Minibinder against the assimilatory nitrite reductase small subunit

The target is the small subunit of assimilatory nitrite reductase (NAD(P)H) from an unclassified Candidatus Hydrogenedentes bacterium; the sequence used may be one domain of it.

Target sequence: MQGKMIKAAKVSDFENRCVRSVRILGRHVAIIKNPDGSFRAMEGGCKHQNADLTTGKVSNGIVTCSWHGWQYDIESGACVQGGSASLRPYACRVEGDDILISLQPVDPDASSSSFVPFE

Starting binder, 68 residues: DEFRRLAREASPDVAILIRMFLEQRRRLRRSRRAGMDFWRSLIALREQFPHDRIFLRFMRLFRREILQ

Computed backbone of the complex, before any changes:
Amino acid sequence: MQGKMIKAAKVSDFENRCVRSVRILGRHVAIIKNPDGSFRAMEGGCKHQNADLTTGKVSNGIVTCSWHGWQYDIESGACVQGGSASLRPYACRVEGDDILISLQPVDPDASSSSFVPFE
Amino acid sequence: DEFRRLAREASPDVAILIRMFLEQRRRLRRSRRAGMDFWRSLIALREQFPHDRIFLRFMRLFRREILQ
Repeated sequence: MQGKMIKAAKVSDFENRCVRSVRILGRHVAIIKNPDGSFRAMEGGCKHQNADLTTGKVSNGIVTCSWHGWQYDIESGACVQGGSASLRPYACRVEGDDILISLQPVDPDASSSSFVPFE
Repeated sequence: DEFRRLAREASPDVAILIRMFLEQRRRLRRSRRAGMDFWRSLIALREQFPHDRIFLRFMRLFRREILQ
């Protein structure tokens, strides 16, 4: 059963940028425009103290939190330095000019493939 | 309290929204910007819960307790 989605951003907001931080239900969410023009979303708050990660420095696909230097792989969300908690993705879909995301982050893997989308 | 009671009576999706609020209640009360940002998210969701009485009551209670 699919959950509800919320309008988080507009495609037109990404004409001159590829990343936006938005606040959705009090959470930082990073909306990312991929090089191919598709969109994805992930937790945008650092797992340490919820700093806005979009203000951090990005180098070689790694964002460094501006507060205490925790580092995350932007593609996978994995915390590569600092702690063990990863940035979780949101389900993300585009409808016209609206970028919609799930109400909560999704688990990328539940240790079993039975609930993971399959082809 | 009244928010928790609403969460118990709510549909699964609305209960999630109320719990997300409860986790942040203190912060949302301390910052008008944070409270207004959360409120804008609730407004954006209203059309997806057109006949959900608990969601509408949650919005009314939020406006009274957090924005007032």

Every structure and every change in binding described here was computed by a model that scores predicted interfaces; none of it was measured.

The first round combined L17F, R27E and S41N. In the starting binder, L17 on helix 2 packed against the target's L25, R27 on the same helix hydrogen-bonded to the backbone of G26, and S41 on helix 3 both packed on L25 and hydrogen-bonded to its backbone. Carrying these substitutions, the binder was predicted to bind worse than the parent, which was kept. F17 reached L103 as well as L25, E27 formed a salt bridge with the target's R23, and N41 kept the serine's contacts while adding I6 and I24. I16 lost its packing on Q104. The lost hydrogen bond to G26 may have mattered, but the contacts do not clearly explain the result.

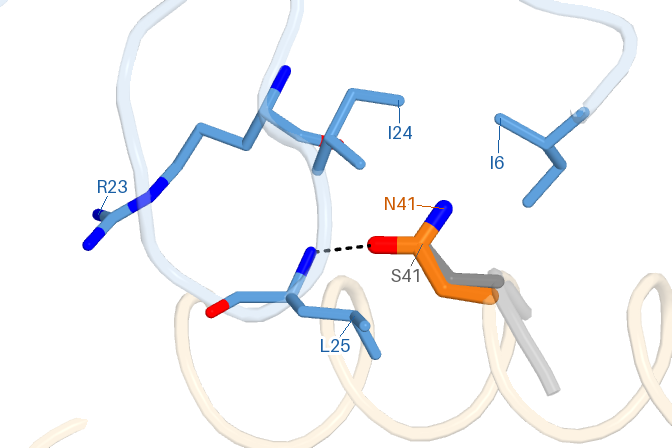
S41N, with the old side chain in gray, the new one in orange and the target's I6, R23, I24 and L25 in blue. Throughout, dashed lines are the polar contacts of just the one model drawn; the description keeps to bonds found in a majority of the models.

The next round made one substitution, L45F. L45 sits on helix 3, where it packed against the target's I6, L25 and L103. With L45F the interface was predicted to be far less stable, and the parent stayed unchanged. The model found no pose it could trust, so the contacts of F45 cannot be read. A likely reason is size: the aromatic ring probably did not fit where leucine had.

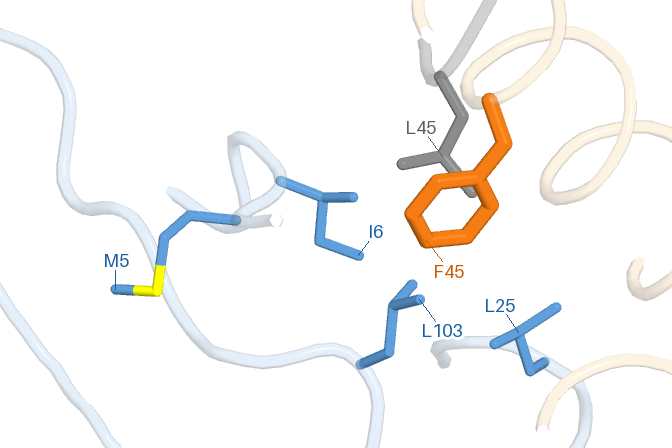
L45F beside the target's M5, I6, L25 and L103.

R33K and D37E followed, both on helix 3 and both near the target's R23. R33 held a like charge close to that arginine, while D37 packed on it. Introduced together, they had about no effect on predicted binding, and neither was carried forward. K33 made no lasting contact and E37 still packed on R23. D13 exchanged its packing on K4 for a hydrogen bond to the backbone of M1, and I16 lost Q104. Both substitutions kept the charge of the residue they replaced, which probably explains the small effect.

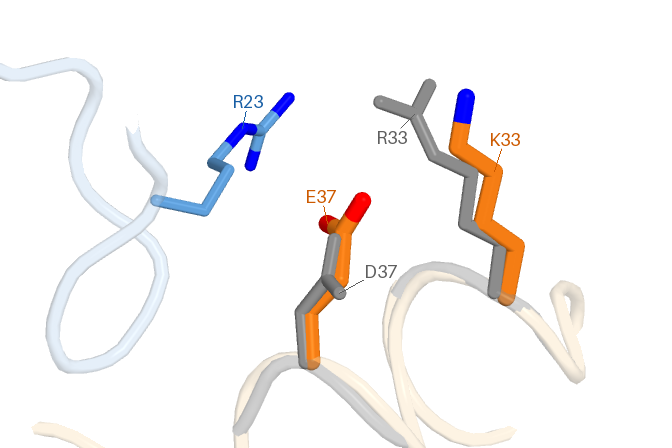
D37E and R33K near the target's R23, with the old binder laid onto the new pose.

The next pair was L17P and E65R. L17 packed on the target's L25; E65, on helix 4, touched nothing on the target. Where these were made, the predicted affinity climbed, and both became part of the parent. P17 still packed on L25, and R65 made no contact. Nearby, I16 now packed on L103 and the binder's E23 formed a salt bridge with the target's R27. That new pairing of opposite charges may have helped, though the round does not show which substitution brought it about.

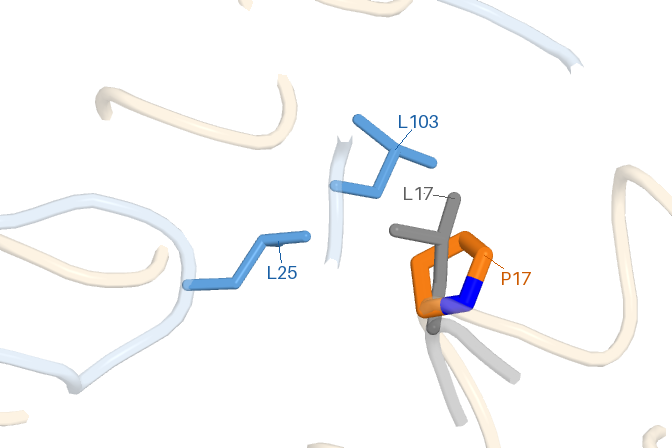
L17P beside the target's L25 and L103.

M20K was tried next, alone. M20 lies on helix 2 and packed against the target's L25, R27 and Q104. The complex bearing M20K was predicted to be much looser than with the parent, so methionine stayed. No dependable pose came out of the model. Lysine probably suited the spot badly because it put a positive charge beside the target's R27 and the nonpolar L25.

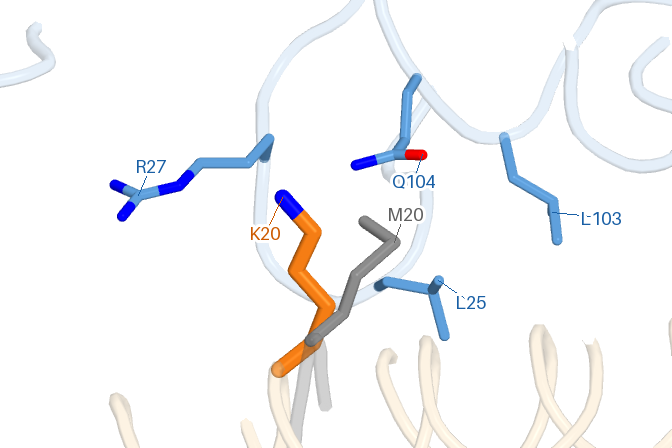
M20K beside the target's L25, R27, L103 and Q104.

E9L, M20I and A44K came together. E9 on helix 1 had no contact with the target, M20 had those just described, and A44 on helix 3 packed on I6. Carrying all of them, the binder was predicted to bind better than the parent, and the whole set was carried forward. L9 still touched nothing. I20 kept L25 and R27 but gave up Q104. K44 stayed packed on I6 and added a hydrogen bond to the backbone of K7, a plausible source of the gain, though the substitutions were not separated here.

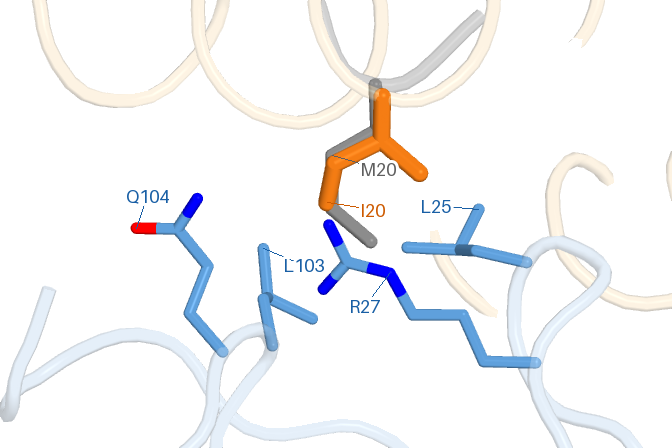
M20I beside the target's L25, R27, L103 and Q104.

The following round joined D13W, Q24N and Q48E. On helix 2, D13 packed on the target's K4, while Q24 packed on G26 and hydrogen-bonded to the backbone of L25. On helix 3, Q48 packed on K4. The interface with these substitutions was predicted to be far less stable, and the parent was retained. The modelled pose was too uncertain to give contacts. One possible reason is that asparagine, being shorter than glutamine, could not reach the backbone of L25, but the round cannot assign the loss to any one change.

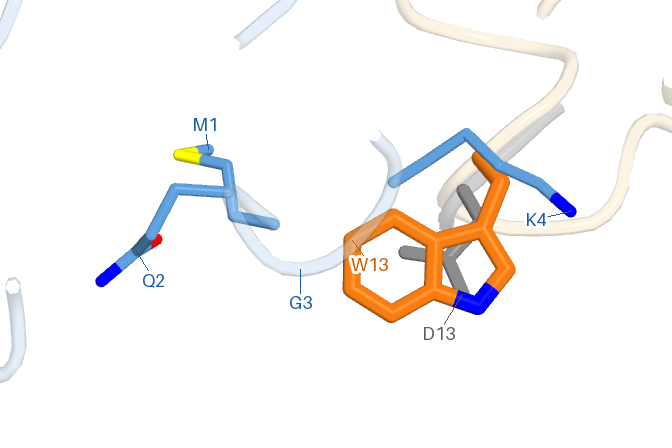
D13W beside the target's M1, Q2, G3 and K4.

Next came D37I, F38Y and E47M, all on helix 3. In the parent, D37 only grazed the target's R23, F38 packed on L25, and E47 formed a salt bridge with K7. Introduced into this binder, the set was predicted to impair binding, and none of it was kept. I37 packed on R23 and Y38 gained G26 beside L25, but M47 touched nothing. The lost salt bridge to K7 may have outweighed the added packing.

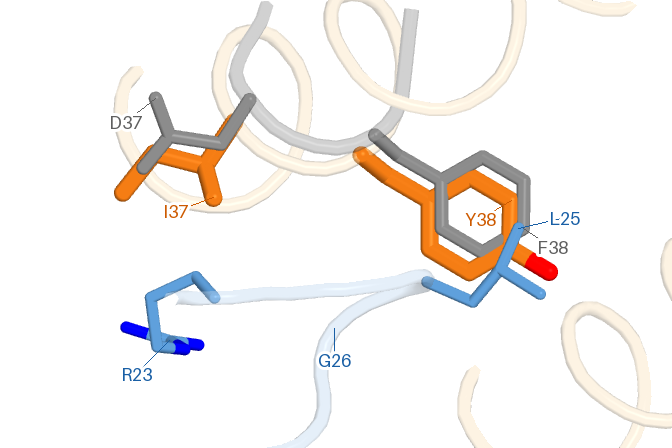
F38Y and D37I beside the target's R23, L25 and G26.

I16S, S41P and L45H were then made together. I16 packed on the target's L103 and Q104, S41 packed on L25 and hydrogen-bonded to its backbone, and L45 packed on I6, L25 and L103. Where they were made, the predicted affinity slipped severely, and the parent carried on without them. The contacts were lost to an unreliable pose. Serine and histidine are more polar than the residues they replaced, and probably suited this largely nonpolar patch poorly.

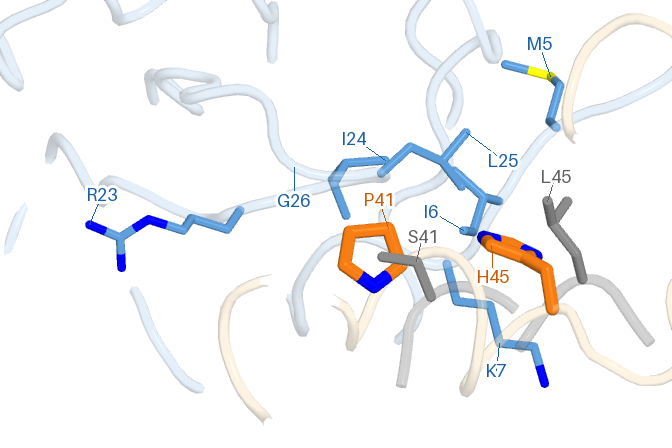
S41P and L45H, laid onto the earlier design's pose, beside the target's M5, I6, K7, R23, I24, L25 and G26.

The next round paired P17K with L42V. Both old residues had only light contact with the target: P17 with L103, and L42 on helix 3 with L25. The complex was predicted to be much looser than with the parent, which was left alone. Again the model gave no pose worth reading. A charged lysine beside the nonpolar L103 is the likelier problem, since L42V is a mild change, but the two were not tested apart.

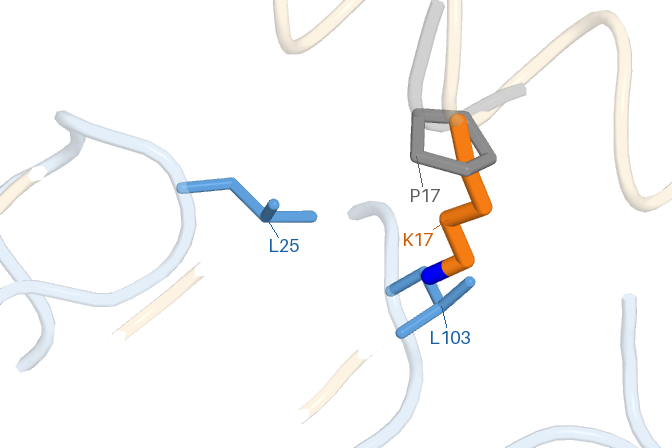
P17K, laid onto the earlier design's pose, beside the target's L25 and L103.

P17I and I20V came next, both on helix 2. P17 lightly touched L103, and I20 packed on the target's L25 and R27. Carrying the pair, the binder was predicted to bind worse than the parent, and both were dropped. I17 packed on L103, but I16 no longer did, and V20 kept R27 without L25. D13 gained a hydrogen bond to the backbone of K4. Valine is smaller than isoleucine, which may be why the contact with L25 was lost.

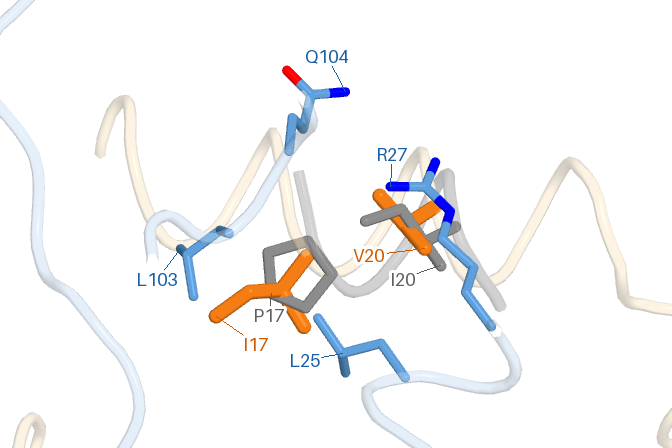
I20V and P17I beside the target's L25, R27, L103 and Q104.

The same positions were revisited with P17Y and I20W, starting from the same contacts: P17 lightly on L103, I20 on L25 and R27. The interface was predicted to be far less stable, and P17 and I20 remained. The model could not place the new side chains with confidence. Two large aromatic residues were probably more than this part of the interface could take.

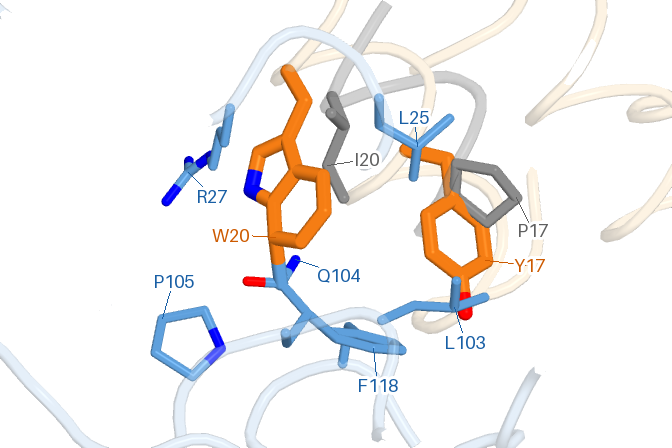
I20W and P17Y beside the target's L25, R27, L103, Q104, P105 and F118.

I16K, P17I and D37N followed. I16 packed on L103 and Q104, P17 lightly touched L103, and D37 grazed the target's R23. Introduced together, they were predicted to impair binding, and the parent did not change. K16 kept only Q104, I17 packed on L103, and N37 had no lasting contact. Putting a charged lysine in place of isoleucine probably cost nonpolar packing on L103, though losing the acid near R23 may also have counted.

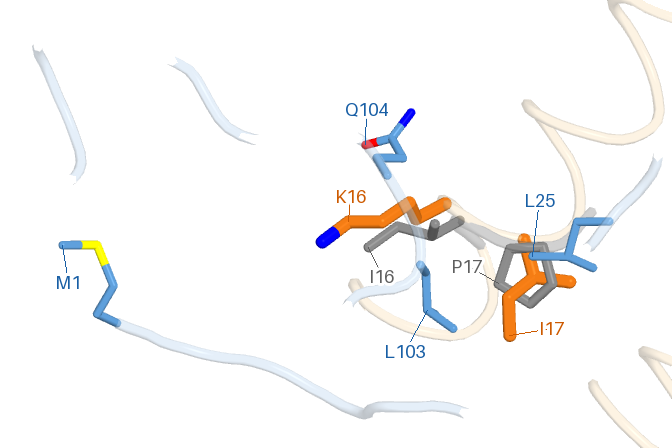
I16K and P17I beside the target's M1, L25, L103 and Q104.

D37E was then tested by itself, with D37 still only grazing the target's R23. Where it was made, the predicted affinity was about preserved, and the parent kept its aspartate. E37 packed on R23 and formed a salt bridge with it. The negative charge was the same as before, which may be why the fuller contact brought no clear gain.

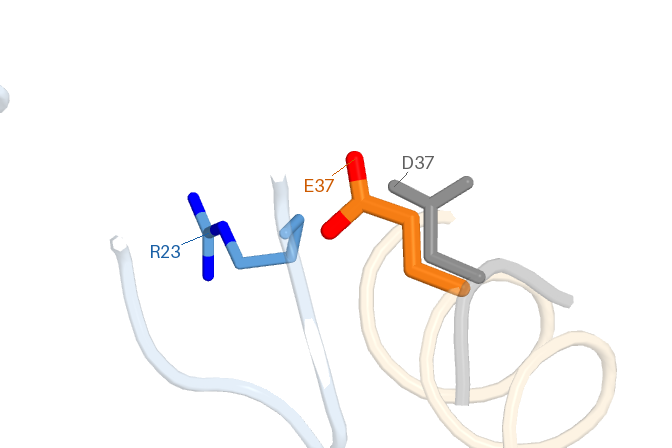
D37E beside the target's R23.

L45W was another single substitution, replacing the leucine that packed on I6, L25 and L103. The complex was predicted to be much looser than with the parent, and L45 stayed. W45 packed on K4, M5, I6 and L103 but lost L25. D37 gained a salt bridge with R23, while K44 lost its hydrogen bond to the backbone of K7. The bulk of tryptophan probably disturbed the neighbouring contacts.

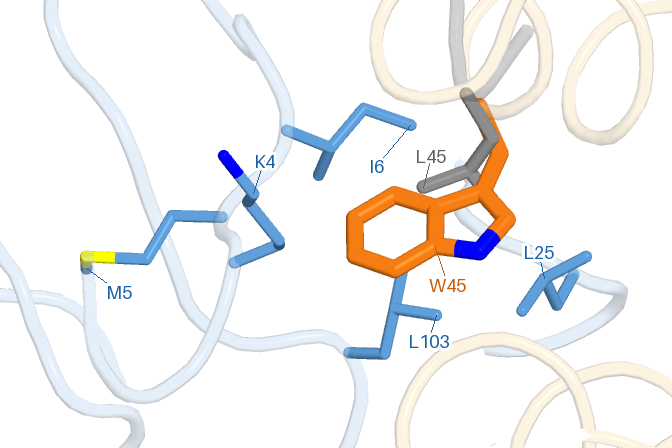
L45W beside the target's K4, M5, I6, L25 and L103.

Q24M and L45M were combined next. Q24 packed on G26 and hydrogen-bonded to the backbone of L25; L45 had the packing just described. Carrying both, the binder was predicted to bind far worse than the parent, and neither was adopted. M24 kept only G26, and M45 kept L25 and L103 but not I6. D37 again gained its salt bridge with R23, and K44 again lost its hydrogen bond. Methionine lacks glutamine's amide, so the lost bond to L25 may be part of the cause.

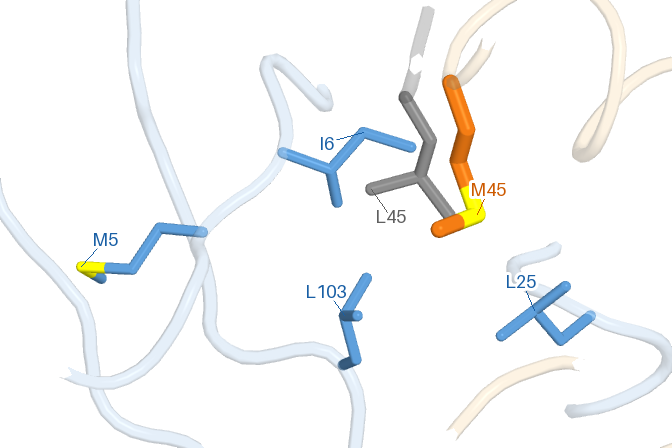
L45M beside the target's M5, I6, L25 and L103.

Q48V was made alone, at a helix 3 position where glutamine packed on the target's K4. The interface was predicted to be more stable, and valine entered the parent. V48 packed on K4 just as Q48 had, so the listed contacts do not explain the gain.

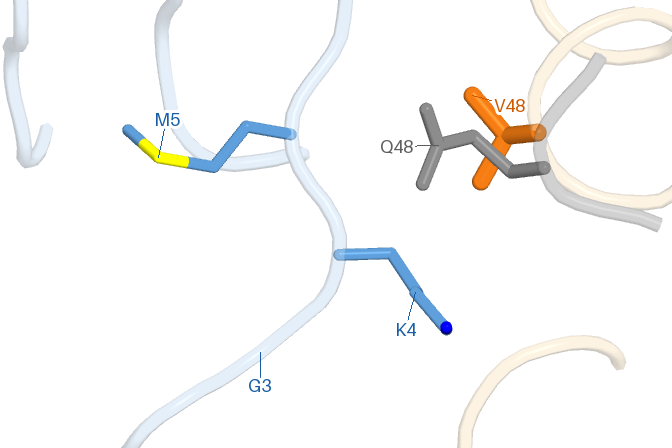
Q48V beside the target's G3, K4 and M5.

K44L replaced the lysine that packed on I6 and hydrogen-bonded to the backbone of K7. Introduced into this binder, it was predicted to impair binding severely, and K44 was kept. L44 had no lasting contact with the target, and the whole pose shifted. Leucine's side chain cannot form that hydrogen bond, which probably contributed.

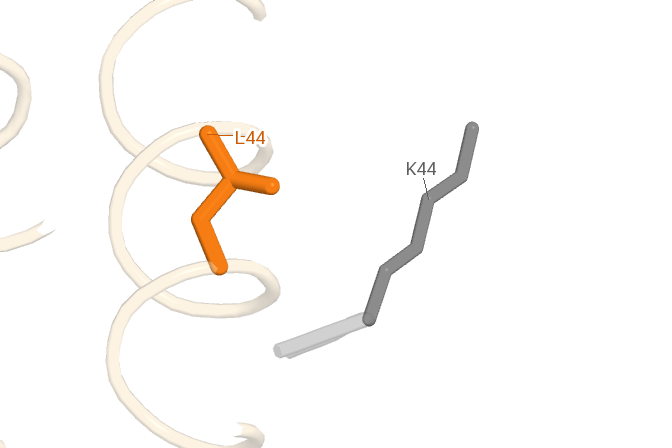
K44L, with the old binder laid onto the new pose and no target residue close enough to be drawn.

The last round joined R27S and F49L. The binder's R27 hydrogen-bonded to the backbone of G26 despite lying near the like-charged R23 of the target, and F49, in the loop after helix 3, packed on K4. Where both were made, the predicted affinity slipped, and the parent stood. S27 touched nothing, while L49 still packed on K4. Elsewhere, K44 lost I6, L45 lost L25, and E47 lost its salt bridge with K7. Serine was probably too short to reach G26.

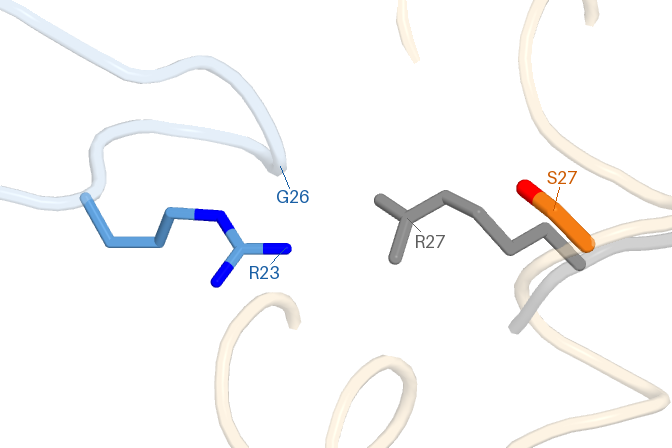
R27S beside the target's R23 and G26.

The overall best was therefore the parent from the Q48V round, which carries E9L, L17P, M20I, A44K, Q48V and E65R. It was predicted to bind far better than the starting binder.

Final binder sequence: DEFRRLARLASPDVAIPIRIFLEQRRRLRRSRRAGMDFWRSLIKLREVFPHDRIFLRFMRLFRRRILQ

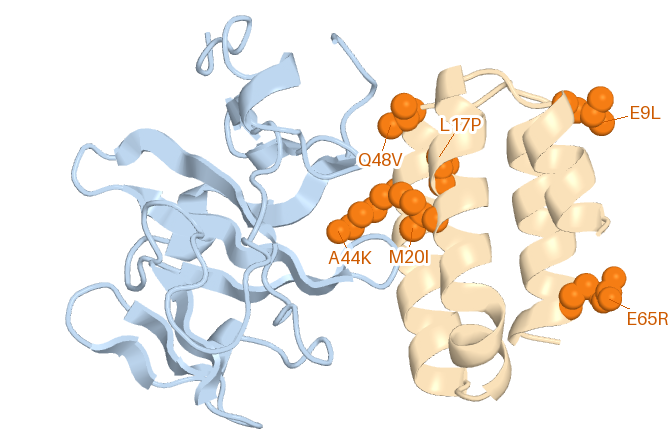
The whole final complex, with the target in pale blue, the binder in pale orange and the side chains that differ from the start as orange spheres.

The predictions favor a nonpolar centre with polar and charged contacts around it. Position 45 was the strictest: it wants leucine, against the target's I6, L25 and L103. Phenylalanine and tryptophan each failed there alone, and histidine and methionine failed in combinations. Position 20 wants a mid-sized nonpolar residue against L25 and R27. Isoleucine was in the best design, and lysine alone was heavily penalized. Isoleucine at 16 and proline at 17 also look best kept, though their alternatives were tested only alongside other changes.

Around that centre, lysine at 44 is well supported, because replacing it with leucine alone was costly; it reaches the backbone of K7. Q24, R27 and S41 hydrogen-bond to the backbone of L25 or G26, and every combination that altered them scored worse, so keeping them is sensible but not proven. Position 37 accepts either acid near R23, and E47 is worth keeping opposite K7. At 48, beside K4, valine was preferred to glutamine.

What to avoid is a positive charge at position 20, bulky aromatics at 45 and probably at 17 and 20, and side chains at 24 or 27 that cannot make the backbone hydrogen bonds.